# Tuning a nanobody against a Roadblock/LAMTOR2 domain protein

The target is a Roadblock/LAMTOR2 domain-containing protein from Desulfuromonas. The site spans helices, strands and loops, mixing hydrophobic side chains with polar and charged ones. The binder is a 126-residue nanobody.

Target sequence: MAKVSDFTKKLTALPGVGGYLLSQQGGNILAHNLQDPSYYRQWMEELLQQGAKANSTLGQHQEFRGVSLAVNDERMLLLFPVRQYSLLVVQEVQVGNEQLFQDISALIQDTVDNNN

Starting nanobody: QVQLVESGGGLVQAGGSLRLSCAVSGRTSSVSAVGWFRQAPGKEREFVATIDTLFDVTLYADSVKGRFTISRDTAKNMVFLQMNSLKIEDTALYYCAVVGNRIGPPLNREEDYDYWGQGTQVTVSS

Computed backbone of the complex, before any changes:
């Protein structure tokens, strides 16, 4: 639990993070700051699975890192696989911003590297 | 290839405590979880506890919740099973097991584990 709290503190310190949901794939919610986390959980896992399949099908050598969904002009949903976990981030931006996606990807990789 | 060596088994009276250790070596960077299973004579091997290597999230079999604690020392590549309030029915050969790099549900099934140790005997007497 301390390692989850360390990760989520770093995550929420990134500029643009409005909310998050961290859950085990097919399992329990580990941490969140959303009003209704169960609303997101089922479809976020399906979207991550489909994104990974699309990445594999396109024959790319790069690892699948996640999915970005534009919900409206003010919000994006960012979804990342984190080993056996799924991470959703609600991004509050007035314009599109790839920097947060890259910052979260780097945080995930750093967490995987340091906690193994 | 990952190698596992269990230690710490032995004979203990009911109500006593014992700590098992699992030394994990080899390609440890691909290890996503470490678990403990046990097999009593004449029974199927059953799940005891697991801990993942990313967030140290634990899962326990109902029969051991509140009595057993799984933990790890990442600097030493060691996983421990602290067993308190031992009962006669805890008598079994205890195995350490490792999950490779997988994405999936909670890891309480034997088939989720890729590498296994040889086991350490725990015997609880009345």
């Amino acid at each position: 639990m301390a390692k989850v709290s360390d990760f989520t503190k770093k995550l929420t310190a990134l500029p643009g993070v409005g909310g998050y949901l961290l859950s085990q794939q097919g399992g329990n919610i580990l941490a969140h700051n959303l009003q209704d986390p169960s609303y997101y959980r089922q479809w976020m896992e399906e979207l991550l699975q489909q994104g990974a399949k699309a990445n594999s099908t396109l024959g790319q050598h790069q690892e699948f890192r996640g999915v970005s969904l534009a919900v409206n002009d003010e919000r994006m949903l960012l979804l990342f696989p984190v080993r056996q976990y799924s991470l959703l981030v609600v991004q509050e931006v007035q314009v599109g911003n790839e920097q947060l996606f890259q910052d979260i990807s780097a945080l995930i990789q750093d967490t995987v590297d340091n906690n193994n | 290839q990952v190698q596992l060596v269990e230690s710490g088994g032995g004979l203990v009276q009911a109500g006593g405590s014992l700590r098992l250790s699992c030394a994990v070596s080899g390609r440890t960077s691909s290890v996503s979880a470490v678990g403990w299973f046990r097999q009593a004579p004449g029974k199927e091997r059953e799940f005891v506890a697991t801990i993942d290597t990313l967030f140290d999230v634990t899962l326990y079999a109902d029969s051991v919740k509140g009595r057993f604690t799984i933990s790890r020392d990442t600097a030493k590549n060691m996983v421990f099973l602290q067993m308190n309030s031992l009962k006669i029915e805890d008598t079994a050969l205890y195995y350490c097991a490792v999950v490779g790099n997988r994405i999936g549900p909670p890891l309480n099934r034997e088939e989720d584990y890729d590498y296994w140790g040889q086991g350490t005997q725990v015997t609880v007497s009345s």

Residues are numbered sequentially along each chain, without an antibody numbering scheme. At the outset, the nanobody's CDR2 loop makes most of the contacts, reaching target residues that include K3, F7, Y85 and V112. CDR1 touches target N116, and CDR3 rests on target Q25.

All structures and binding outcomes here are computed rather than measured. Each variant is built from, and compared with, the parent sequence, meaning the best design so far.

## 1. F55->M and V57->Y

This pair greatly weakens predicted affinity. In the parent, F55 nestles among target K3, V4, F7, L22 and Y85, while V57 lies against target L30 and Y85. The variant cannot be placed reliably on the target. A flexible methionine may replace the flat ring poorly, or tyrosine may crowd its neighbours.

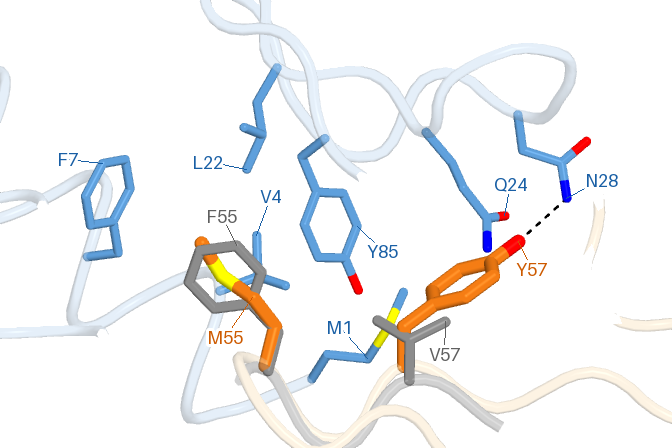
F55->M and V57->Y near target V4, F7, L22 and Y85, with old side chains gray, new ones orange and target residues blue. Here and below, any dashes link polar atoms that lie close in one sampled model; the text follows the consensus of the predictions, so the two can differ.

## 2. I103->Y

Modelled target engagement improves with this CDR3 mutation, which joins the parent sequence. Isoleucine touches only target Q25, whereas tyrosine reaches target L48, Q49, P81, Y85 and S86 and hydrogen-bonds to S86. A larger ring with a polar tip appears to suit this mixed surface, outweighing some lost packing at binder L54 and V57.

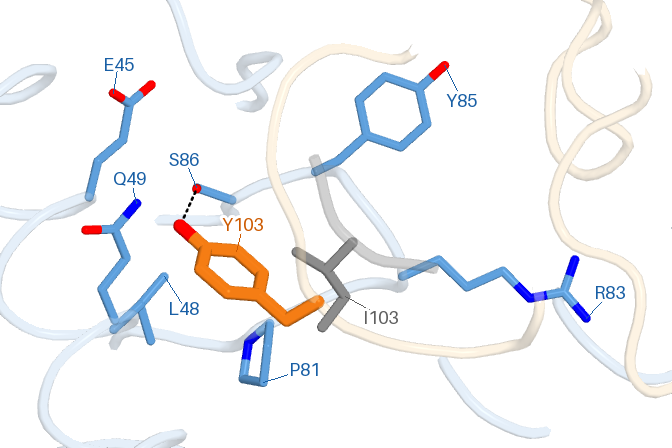
I103->Y beside target L48, Q49, P81, Y85 and S86.

## 3. N101->S, R102->P and G104->Q

The model expects binding to hold about level, so the parent stays. Binder N101 gives up its hydrogen bond to target R83, while positions 102 and 104 have little contact before or after. CDR1 also loses backbone bonds to target R83, but CDR2 gains packing, which may compensate.

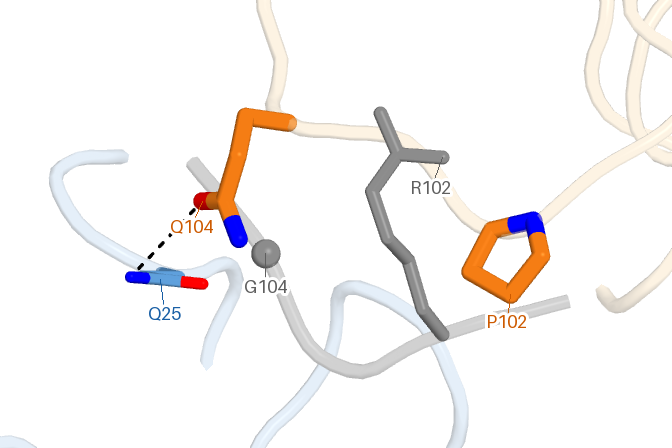
G104->Q and R102->P with target Q25.

## 4. P106->N

This variant is predicted to perform much like the parent and is not kept. Neither proline nor asparagine makes a lasting target contact from this CDR3 position, which probably explains the tolerance. The contacts gained and lost elsewhere seem to cancel out.

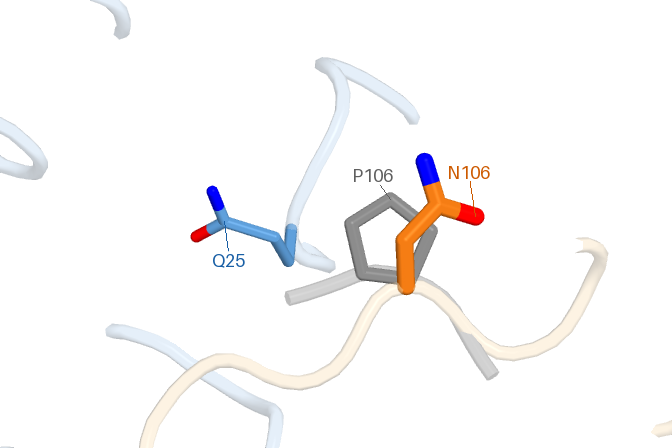
P106->N with target Q25.

## 5. S29->E, S32->E and N101->Y

These mutations seem to hurt predicted binding. In CDR1, E32 gains a salt bridge to target R83. However, binder positions 29 and 101 lose their hydrogen bonds to that arginine, with Y101 simply resting against it. An added charge pair apparently does not guarantee a gain when the polar contacts around it are disturbed.

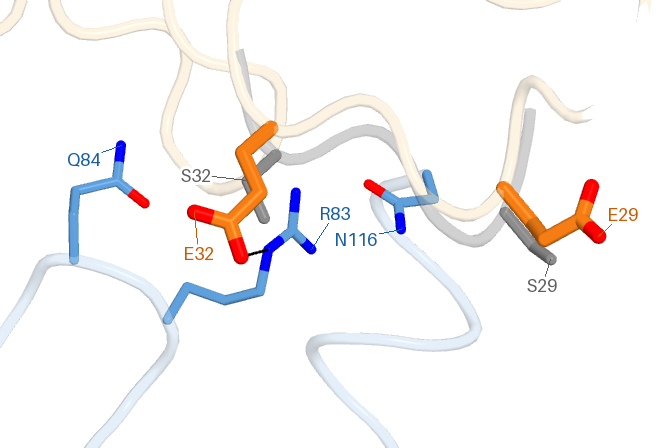
S29->E and S32->E near target R83, Q84 and N116.

## 6. L54->F and L107->S

Predicted affinity weakens with this pair. F54 keeps the leucine's contacts and adds target V82 and R83, while S107 loses a glancing touch on target Q84. Binder D52 loses its hydrogen bond to Q84, and CDR1 its backbone bonds to R83. The bulkier ring may buy packing at the expense of polar contacts, though the serine could also contribute.

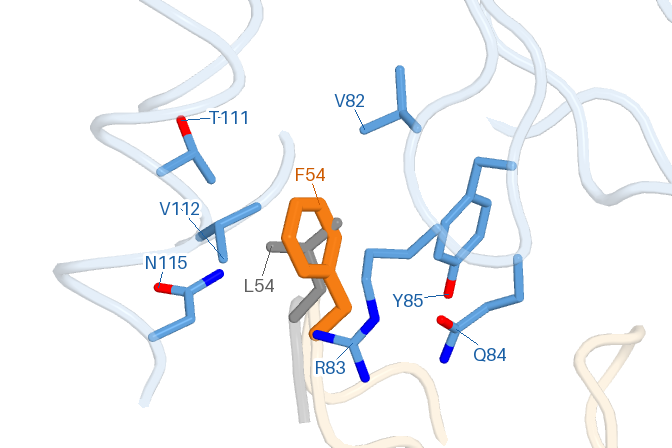
L54->F among target V82, R83, Y85, T111 and V112.

## 7. S32->A and N101->D

Computed engagement improves, and both mutations enter the parent sequence. D101 turns a hydrogen bond with target R83 into a salt bridge, and A32 settles against the same arginine, which serine only grazes.

Variant 5 also offers R83 a negative charge, but from binder position 32. A small residue there and an acid at 101 looks like the better arrangement, although neither mutation is tested alone.

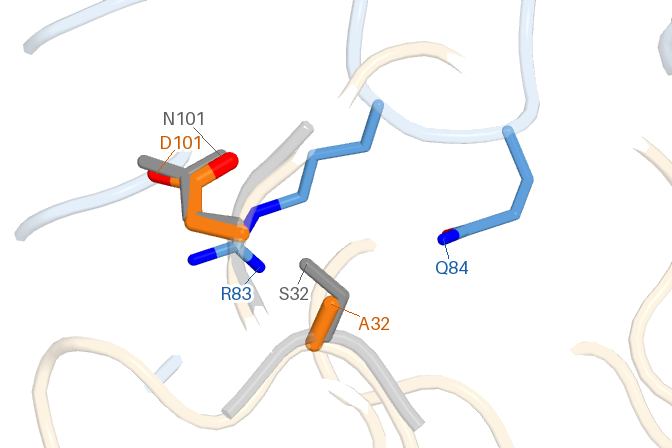
N101->D and S32->A beside target R83 and Q84.

## 8. V57->I, P106->N and N108->P

The model expects binding to rise, and all three are carried forward. In CDR2, position 57 trades contact with target M1 and L30 for packing against target Y85. In CDR3, position 106 lets go of target Q25, and 108 has no persistent contact either way.

P106->N is neutral in variant 4, which points toward the other mutations. Isoleucine may fit the target's aromatic ring better, or proline may stiffen CDR3 usefully.

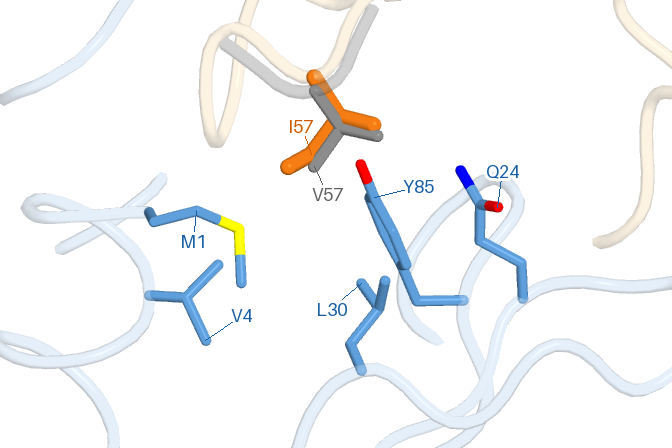
V57->I near target M1, L30 and Y85.

## 9. T28->I, D52->Y and Y103->R

This variant is predicted to underperform the parent by a wide margin. Replacing D52 removes its hydrogen bonds to target Q84 and Y85. R103 abandons the tyrosine's contacts with target L48, P81 and S86 and only brushes target R83, another positive residue. The whole binder shifts. Since position 28 has little contact to lose, the other mutations are the likelier causes.

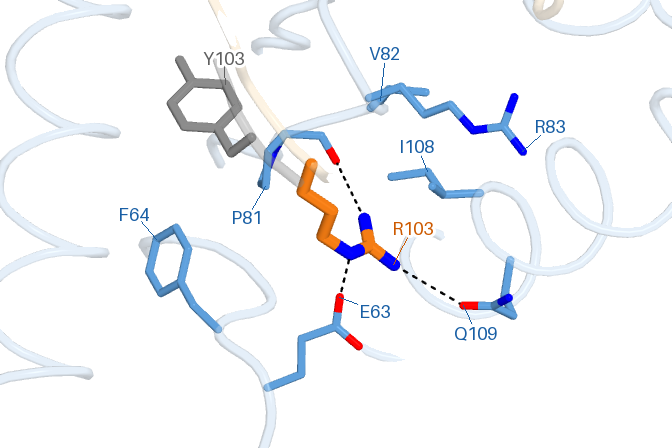
Y103->R with target P81, V82 and R83 among the surrounding residues.

## 10. D52->F, L54->Y and D56->A

These CDR2 mutations seem to hurt badly in the model, leaving no dependable bound structure. In the parent, D52 hydrogen-bonds to target Q84 and Y85, L54 fits against target Y85, T111 and V112, and D56 forms a salt bridge with target K3. Removing both acids while adding two rings plausibly spoils charge pairing and shape together.

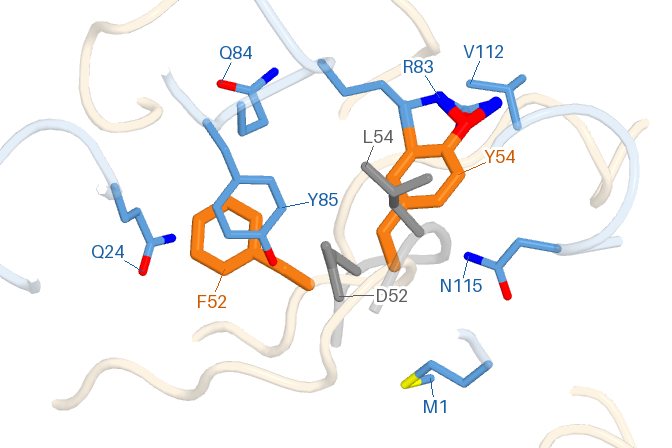
L54->Y and D52->F near target Q84, Y85, V112 and N115.

## 11. T53->S and D101->P

Predicted affinity weakens sharply. S53 keeps the threonine's hydrogen bonds to target R83 and N116 but no longer packs against N116. P101 cannot form the salt bridge to target R83, and binder S29 and G104 lose backbone bonds to target N116 and Q25, respectively. The missing charge and proline's constraint on CDR3 are plausible causes, though threonine's methyl group may matter too.

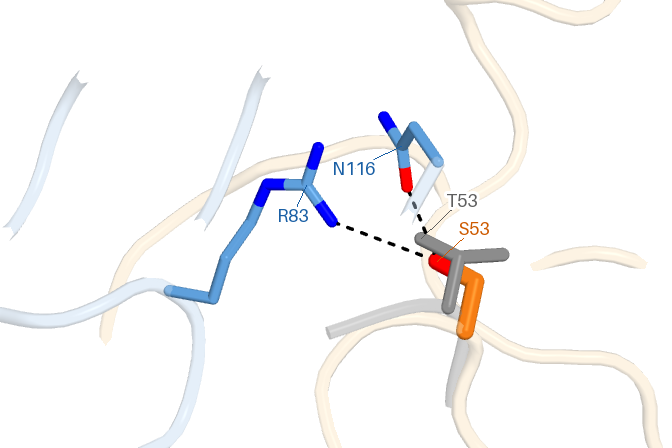
T53->S beside target R83 and N116.

## 12. T28->L, L54->Q and R102->E

Modelled engagement is greatly reduced, and no convincing binding position emerges. Binder T28 and R102 only skim the target in the parent, whereas L54 sits against target Y85, T111 and V112. Putting a polar amide on that largely hydrophobic patch is the most obvious suspect, but the charge reversal at 102 cannot be excluded.

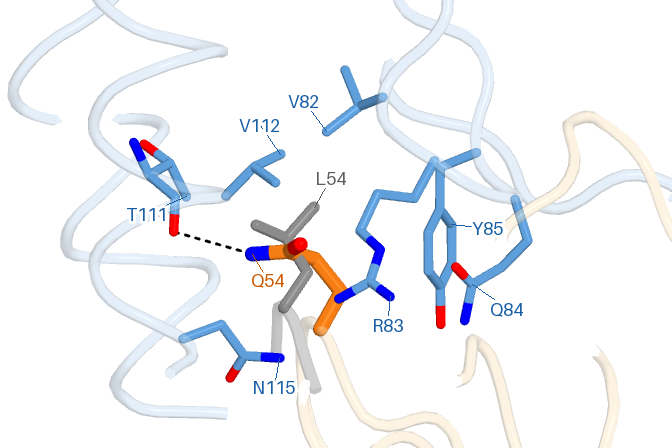
L54->Q among target Y85, T111, V112 and N115.

## 13. F55->I and D101->H

The model expects binding to fall steeply and cannot settle on a complex. Isoleucine removes the ring that meets target V4, F7 and L22, while histidine removes the negative charge facing target R83. Variants 1 and 11 also alter one or the other position and fare poorly, so either loss could be responsible.

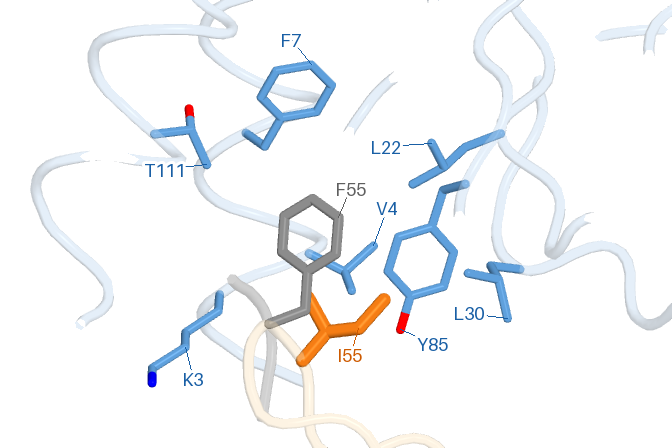
F55->I near target K3, V4, F7, L22 and Y85.

## 14. D52->M and G104->Q

The binder is predicted to fall far short of the parent. Q104 gains hydrogen bonds to target E45 and Q49. However, M52 touches target Q84 and Y85 without the aspartate's hydrogen bonds, and binder L54 loses its backbone bond to target N115. Because G104->Q also appears in the neutral variant 3, losing D52 is the more probable cause.

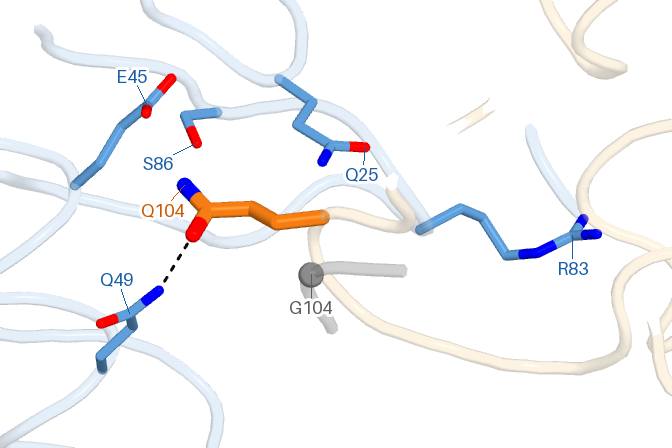
G104->Q beside target Q25, E45 and Q49.

## 15. L107->G

This mutation seems to hurt predicted binding, so the parent stands. L107 leans on target Q84, and with glycine that contact disappears, as does the one from binder P105 to Q84. Leucine may both cover the target surface and help hold CDR3 in shape.

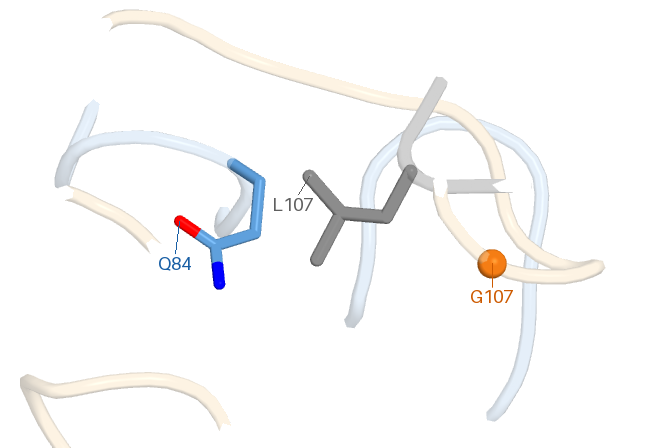
L107->G with target Q84.

## The resulting design

The best design is variant 8, which carries S32->A, V57->I, N101->D, I103->Y, P106->N and N108->P. It is predicted to bind far better than the starting nanobody, with moderate confidence in the modelled interface.

Final nanobody: QVQLVESGGGLVQAGGSLRLSCAVSGRTSSVAAVGWFRQAPGKEREFVATIDTLFDITLYADSVKGRFTISRDTAKNMVFLQMNSLKIEDTALYYCAVVGDRYGPNLPREEDYDYWGQGTQVTVSS

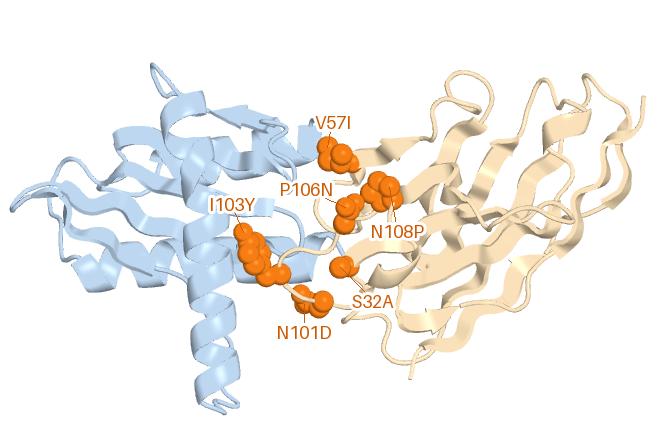
The final complex, with the target pale blue, the binder pale orange and side chains that differ from the start as orange spheres.

## What this target wants

The predictions favor a CDR2 built around target Y85 and its neighbours. Binder D52 and T53 supply hydrogen bonds, L54 and I57 aliphatic packing, F55 a ring for the hydrophobic patch, and D56 a negative charge for target K3.

Beyond that core, they favor flanking target R83 with a small side chain at binder position 32 and an aspartate at 101. In CDR3, tyrosine at 103 suits target L48, P81 and S86, and leucine at 107 covers target Q84. These last two preferences have the cleanest support, since each comes from a single mutation. Binder position 106 accepts either proline or asparagine.

The predictions argue against trimming L107 to glycine and against disturbing binder positions 52 to 55. Every variant that alters that stretch does worse, although always alongside other mutations. Extra contacts look like a poor trade when they cost the hydrogen bonds to target Q84 and Y85.